The target is eL22-like, a ribosomal protein of jawed vertebrates. The site in question combines helices and loops, with hydrophobic side chains lying close to acidic ones.

Target sequence: MAPKKDKKPKKSTWKFNLDLTHAVEDGIFDSGNFEQFLREKVKVNGKTGNLGNVVHIERFKNKIIVVSEKQFSKRYLKYLTKKYLKKNNLRDWLRVVASDKETYELRYFQISQDEDESESED

Starting nanobody: QVQLVESGGGLVQAGGSLRLSCAASGFTSSTKFQNWFRRAPGKEREFVAAISIKGELPFYTDSVQGRFTISRDHAKNTVSLQMNSLRPEDTAVYYCAAWTLQLIQAFIYWGQGTRVTVSA

Predicted complex (target, then binder):
């Protein structure tokens, strides 16, 4: 009798973290403003501004925690974070880097690799 | 070179107010933020408040939100921190700072600090 394959957990909740610690502690990042931006920009069923009971966004200390009851990709969170950085003129300062499978963090843009950022500032 | 000089520290009773000031010189177009940090006895330096040079958009650490106000005199290149409803835990040396972005390298410049003591 082959052992029953353990059921893979059905992903019914998507949870991701944004670690803002370095930028907030260094005094260049407004985590409260970013939290509000996320609340306003996250789309649910193609529409912004209505998180309802589907997406929960919480700021705890220097981290943003996003919990979604609908499919929500880590890449989508990265996209929104990059959008915020561009809007707030922080793209030259900060990169969005994966620190683990469910976490992004903001790191200083110290690595001088050619990135696919806007062709550097004019 | 960026130079920062703080003033306005002193002794105040809990519930009182103080206004810190920071005179700055040597800023360039690469200077993006002016900041206040503080170091309480036995603790690491922590962020308190920031204001962008361009838009004068202020932001604060949660523990001082609503009590402290950072403001900037654009003409004099001076940043101030109005501290209201002071508490004993606000006791610290307060440092003015400025963030500069050169190419993609971020640099921070520090003042010498001004001491604030809040007595019960």
């Amino acid at each position: 009798m082959a052992p029953k394959k353990d059921k893979k957990p059905k992903k019914s909740t998507w949870k991701f973290n944004l670690d803002l610690t370095h930028a907030v502690e260094d005094g260049i990042f407004d985590s409260g403003n970013f939290e509000q931006f996320l609340r306003e920009k996250v789309k649910v069923n193609g529409k912004t501004g209505n998180l309802g009971n589907v997406v929960h966004i919480e700021r705890f200390k220097n981290k943003i925690i996003v919990v979604s009851e609908k499919q929500f990709s880590k890449r989508y969170l990265k996209y929104l974070t990059k959008k915020y950085l561009k809007k707030n003129n922080l793209r030259d300062w900060l990169r969005v880097v994966a620190s683990d499978k469910e976490t992004y963090e903001l790191r200083y843009f110290q690595i001088s690799q050619d990135e696919d950022e806007s062709e550097s500032e004019d | 070179q960026v130079q920062l000089v703080e003033s306005g520290g002193g002794l105040v009773q809990a519930g009182g107010s103080l206004r810190l000031s920071c005179a700055a010189s040597g800023f360039t177009s690469s200077t993006k933020f002016q900041n206040w940090f503080r170091r309480a006895p036995g603790k690491e330096r922590e962020f308190v408040a920031a204001i962008s040079i361009k838009g004068e958009l202020p932001f604060y650490t949660d523990s001082v939100q609503g009590r402290f106000t950072i403001s900037r005199d654009h003409a004099k290149n001076t940043v101030s921190l109005q501290m209201n409803s002071l508490r004993p835990e606000d006791t610290a040396v307060y440092y003015c700072a400025a963030w500069t972005l050169q190419l993609i390298q971020a640099f921070i410049y520090w003042g010498q600090g001004t001491r604030v003591t809040v007595s019960a």

Numbering runs sequentially along each chain and follows no antibody scheme. All structures and binding outcomes here are predictions, with no measurements behind them.

In the starting model, the nanobody mainly covers the target's D26 to D30 stretch and a loop bearing L90, D92 and W93. Each round is compared with the baseline, the best design up to that point.

## Round 1

True or false: the W99L/I104F/A106T variant is predicted to bind less tightly than the baseline. True, and by a wide margin.

In the baseline's CDR3, W99 hydrogen-bonds to the backbone of target D26 and lies against target D26, I28 and W93. Binder I104 meets target F109, and binder A106 meets target W93. Leucine would offer less surface than tryptophan and no ring NH, but the variant cannot be placed reliably, and any of the three substitutions could be responsible.

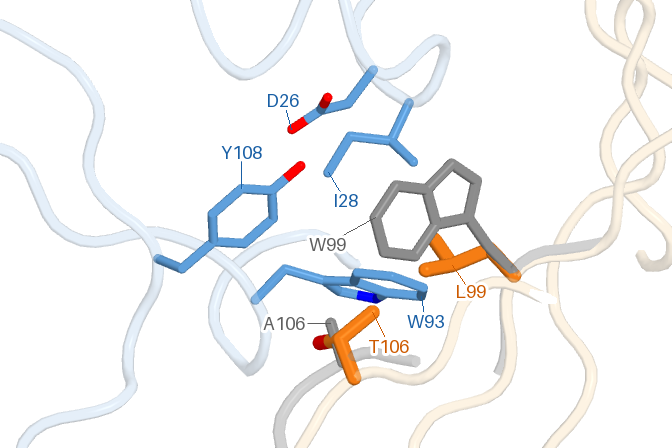
W99L and A106T overlaid on the baseline pose, with old side chains gray, new ones orange, and target D26, I28, W93 and Y108 blue. Throughout, dashed lines are the polar contacts of just the one model drawn; a bond that most other predictions lack is treated as absent in the text.

## Round 2

Is the binder improved by N35I/F59Y/I104F? It appears not; predicted binding worsens sharply.

Binder N35, in CDR1, hydrogen-bonds to the backbone of target G27, which an isoleucine side chain cannot do. Binder F59, in CDR2, covers target G27 through D30 and here gains a hydroxyl, while position 104 grows bulkier beside target F109. No convincing complex emerges, and the three effects cannot be separated.

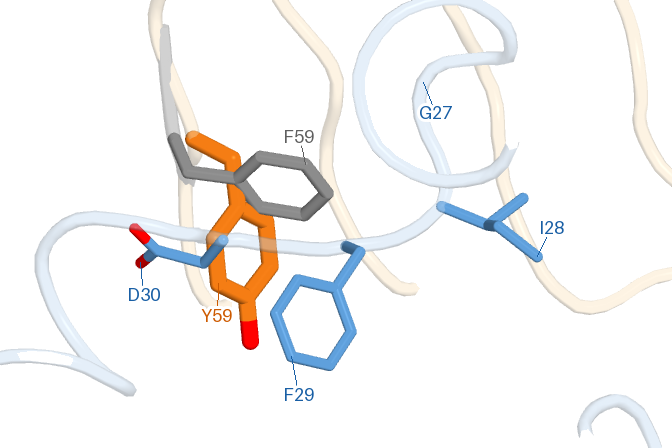
F59Y overlaid on the baseline pose, beside target G27, I28, F29 and D30.

## Round 3

With F59N, is binding tightened or loosened? Greatly loosened, according to the prediction.

Asparagine puts a small polar amide where a ring spans target G27 through D30. This alone leaves the binder's placement uncertain, suggesting that the broad nonpolar contact helps anchor it.

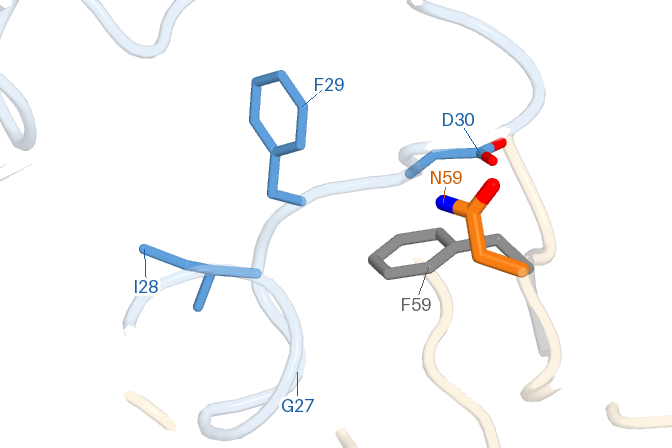
F59N superimposed on the baseline pose, with target G27 through D30.

## Round 4

Is the F59A variant worth pursuing for binding? No, it is expected to bind far worse.

Alanine is nonpolar, but its methyl group cannot cover the four target residues that phenylalanine does. Again no dependable arrangement results, so being nonpolar is apparently not enough without the size.

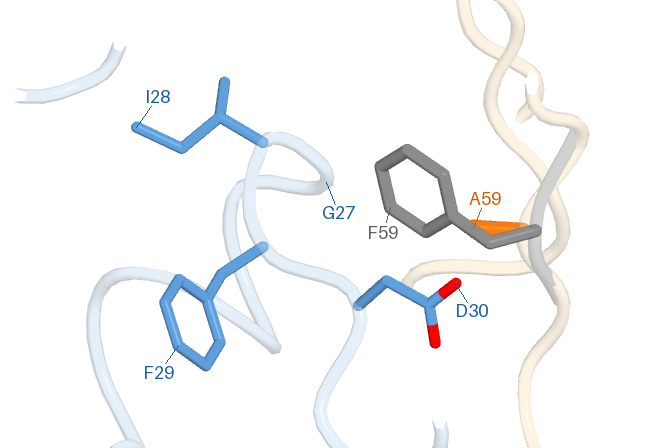
F59A set into the baseline pose, next to target G27 through D30.

## Round 5

Is the F33A/P58T/W99L variant a weaker or stronger partner for the target? Much weaker, as modelled.

In the baseline, F33 of CDR1 rests on target I28, L90 and W93, sharing I28 and W93 with binder W99. Shrinking both aromatics probably hollows out the hydrophobic center, though no trustworthy structure confirms it. Binder P58 only grazes target D30, but replacing a proline could also alter the backbone next to binder F59.

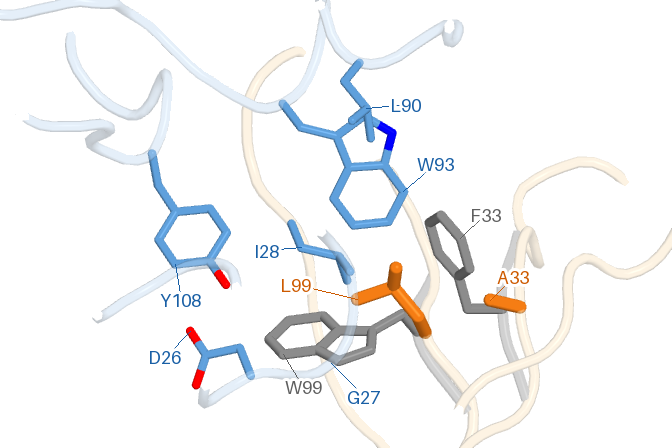
W99L and F33A on the baseline pose, among target D26, G27, I28, L90, W93 and Y108.

## Round 6

True or false: K32M/N35K/I104M lowers the predicted affinity. True, it falls steeply.

Methionines replace binder K32, which leans on target W93, and binder I104, which touches target F109. A long, charged lysine replaces the short amide bonded to target G27. That may be a poor fit so near the target's backbone, but with the variant's position unresolved, no one substitution can be blamed.

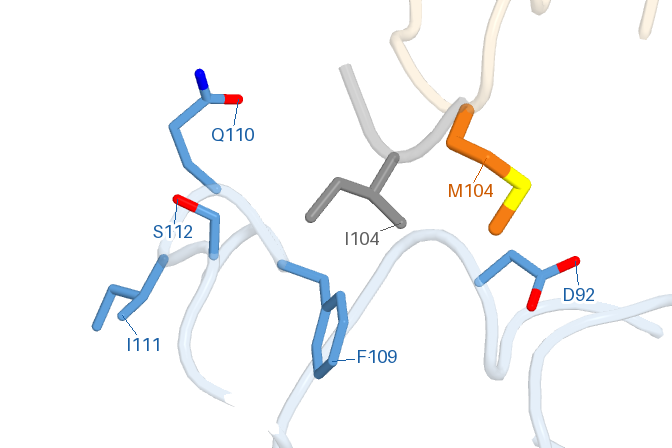
I104M overlaid on the baseline pose, near target D92, F109, Q110, I111 and S112.

## Round 7

Does Q105H improve the binder? It appears not; computed binding is far worse.

Binder Q105, in CDR3, only brushes target Q110, yet with histidine there the model finds no clear way to seat the nanobody. The contacts do not explain so large a loss.

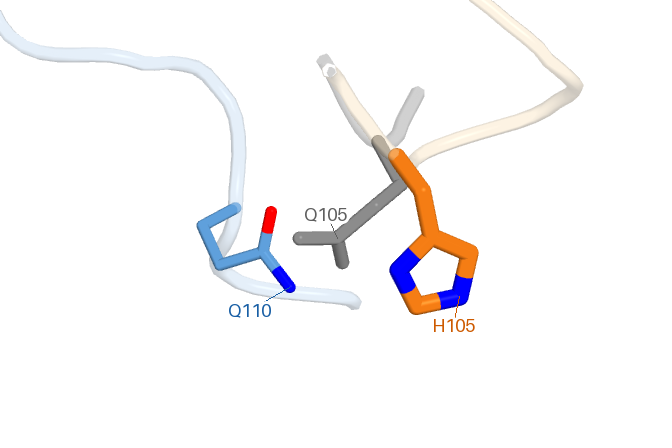
Q105H superimposed on the baseline pose, beside target Q110.

## Round 8

Does F33A/Q105D/A106S tighten or loosen binding? It loosens it severely, going by the prediction.

The binder loses the ring that meets target I28, L90 and W93, gains a negative charge at position 105, and puts a hydroxyl where A106 touches target W93. The resulting geometry is unreliable. Both variants containing F33A fare badly, which fits an important role for that ring without isolating it.

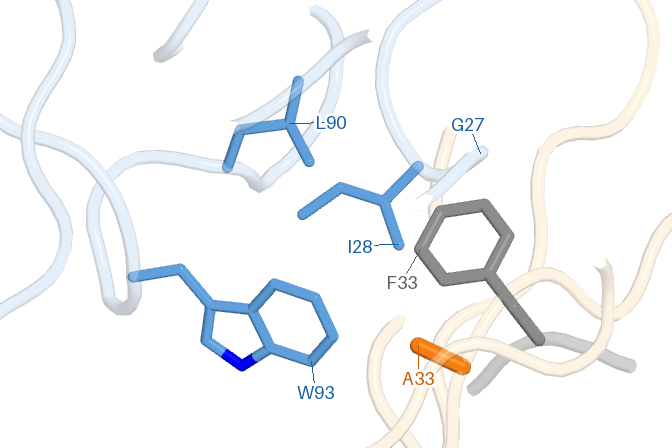
F33A with target G27, I28, L90 and W93.

## Round 9

Is N35H worth pursuing for binding? No, it is predicted to bind much worse.

This time binder N35 changes alone, and that is enough to unsettle the modelled complex. Histidine can form hydrogen bonds, but its larger ring probably cannot reproduce asparagine's fit against the backbone of target G27.

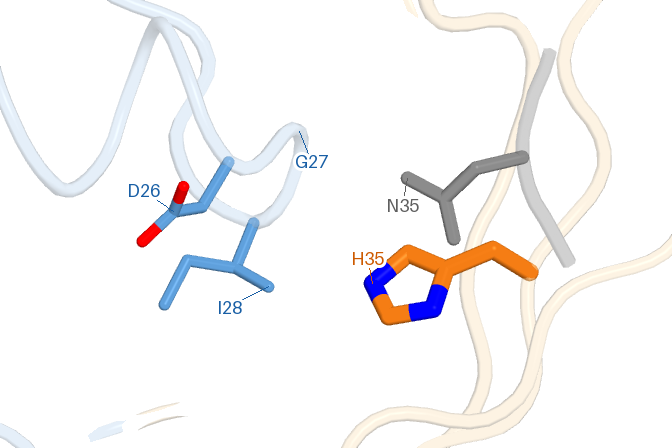
N35H with target D26, G27 and I28.

## Round 10

Does F59Y alone make a weaker or stronger partner? A far weaker one, the prediction suggests.

Tyrosine keeps the ring that covers target G27 through D30 and adds only a hydroxyl, yet no credible binding mode remains. The hydroxyl may lack room or a hydrogen-bond partner. This substitution could account for round 2, although its companions there may also do harm.

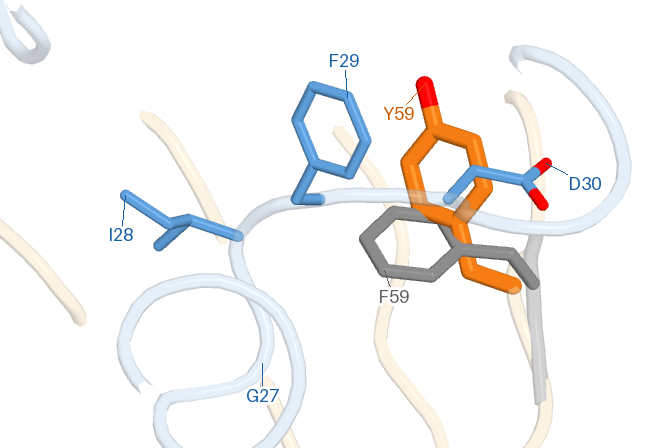
F59Y set into the baseline pose, against target G27 through D30.

## Round 11

True or false: the F59K variant is expected to bind less tightly than the baseline. True, much less tightly.

Lysine might seem a match for target D30, but the model yields no settled complex to support that pairing. A flexible, charged chain is presumably a poor replacement for a flat ring lying across target G27 through D30. The starting design is still the baseline.

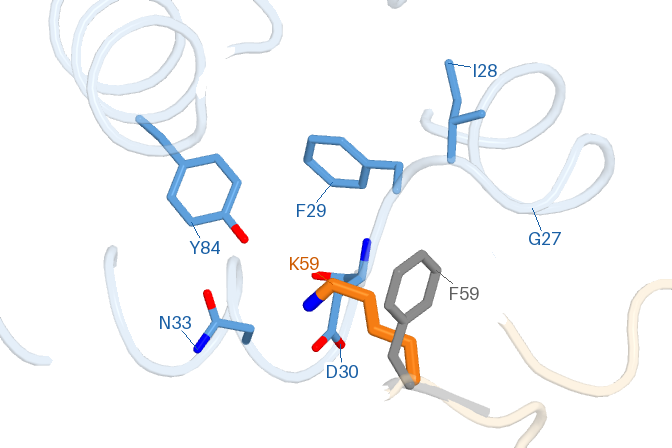
F59K on the baseline pose, with target G27 through D30, N33 and Y84.

## Round 12

Is the binder improved by L101K? It appears so; predicted binding is better.

Leucine at this CDR3 position lies against target D92 and W93, offering the acid no charged partner. Lysine keeps the W93 contact, probably through its hydrocarbon stem, and forms a salt bridge with D92. Binder K32 also gains a hydrogen bond to the backbone of target N89. The benefit seems to come from matching a charge while preserving the packing. L101K is carried into the baseline.

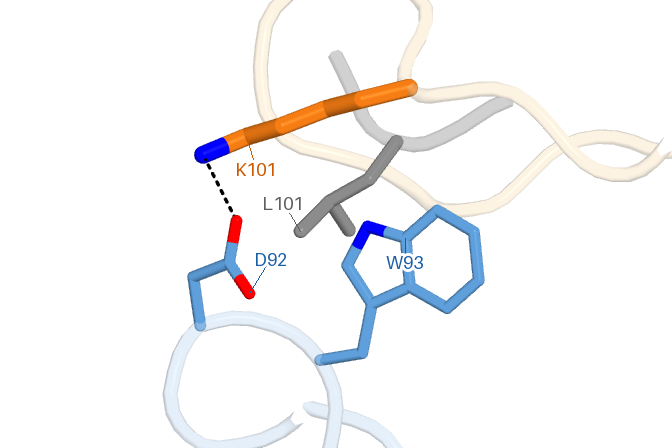
L101K beside target D92 and W93, with the previous binder overlaid on the variant's pose.

## Round 13

With K32R/W99L/F107T, is binding tightened or loosened? Loosened a great deal, by the look of the prediction.

In the baseline, K32 bonds to the backbone of target N89, pairs with target D92 and touches target W93. Arginine keeps the charge but changes the shape. Binder F107 has no lasting target contact, while W99L again removes the ring that meets target D26, I28 and W93. All three variants with W99L lack a well-defined complex, which makes it a suspect, though it is never tested alone.

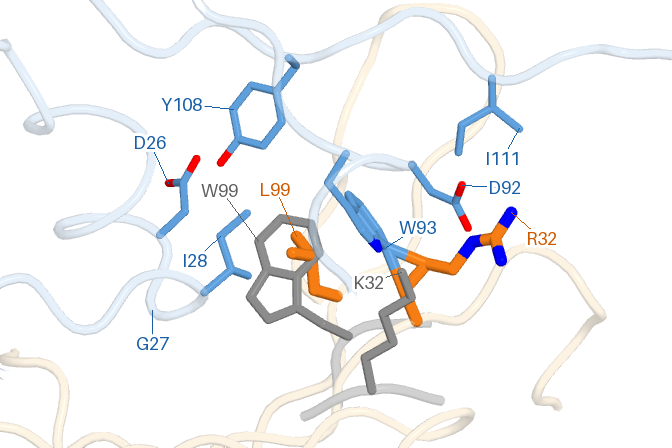
W99L and K32R with target D26, G27, I28, D92, W93, Y108 and I111.

## Round 14

Is N35T/F107D/Y109T worth pursuing for binding? No, its computed binding is far poorer.

Threonine is shorter than asparagine and may not reach the backbone of target G27. Binder F107 and Y109 make no consistent contact with the target, but losing both aromatics could disturb the shape of CDR3. The variant's placement is too doubtful to distinguish these explanations.

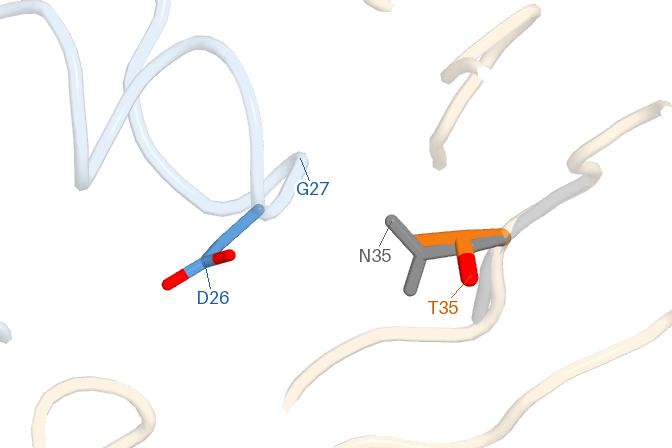
N35T overlaid on the baseline pose, near target D26 and G27.

## Round 15

Is the K54Q/L57R/F107H variant a weaker or stronger partner for the target? Stronger, as predicted.

In CDR2, binder K54 only skims target N89, whereas Q54 hydrogen-bonds to the backbone of target K87. Binder L57 has no steady partner, whereas R57 forms a salt bridge with target D30, lies against target N33 and hydrogen-bonds to target N88. Binder position 107 has no lasting contact before or after. The new polar contacts plausibly explain the gain, although no substitution is tested separately. All three are kept.

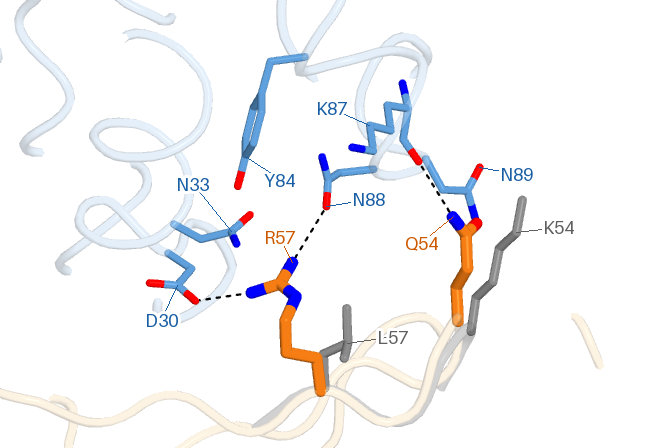
L57R and K54Q with target D30, N33, Y84, K87, N88 and N89.

## What the predictions favor

The best design carries K54Q/L57R/L101K/F107H and is predicted to bind far better than the start.

Final sequence: QVQLVESGGGLVQAGGSLRLSCAASGFTSSTKFQNWFRRAPGKEREFVAAISIQGERPFYTDSVQGRFTISRDHAKNTVSLQMNSLRPEDTAVYYCAAWTKQLIQAHIYWGQGTRVTVSA

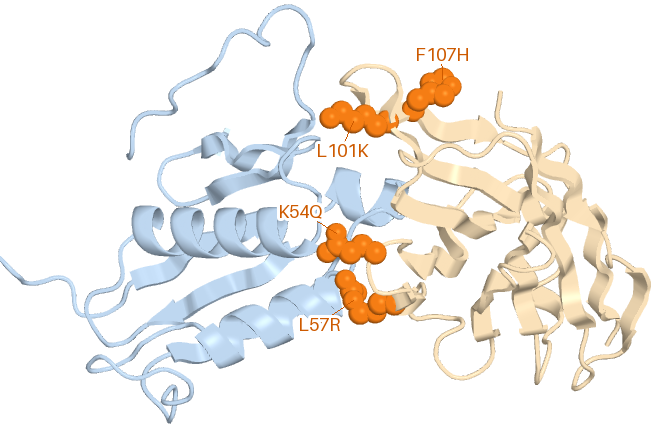
The final complex, with the target pale blue, the binder pale orange, and side chains that differ from the start as orange spheres.

The predictions favor an aromatic center, with binder F33 and W99 against target I28 and W93, and binder F59 across target G27 through D30. Single substitutions make the clearest case for keeping phenylalanine at 59, asparagine at 35 and glutamine at 105, which touches target I111 in the final model. The case for F33 and W99 rests on their contacts and on combined substitutions. In the binder's framework, F37 and F47 meet target D26 and G27, and D62 pairs with target R59, though none of the three is varied.

Around this center, the models favor long polar side chains with partners in reach: binder K32 and K101 for target D92, binder R57 for target D30, and binder Q54 for the backbone of target K87. They disfavor shrinking the central rings, adding a hydroxyl or a charge at binder position 59, and putting histidine at 35 or 105. Added positive charge appears to help where it reaches a target acid and leaves the central packing and backbone hydrogen bonds intact.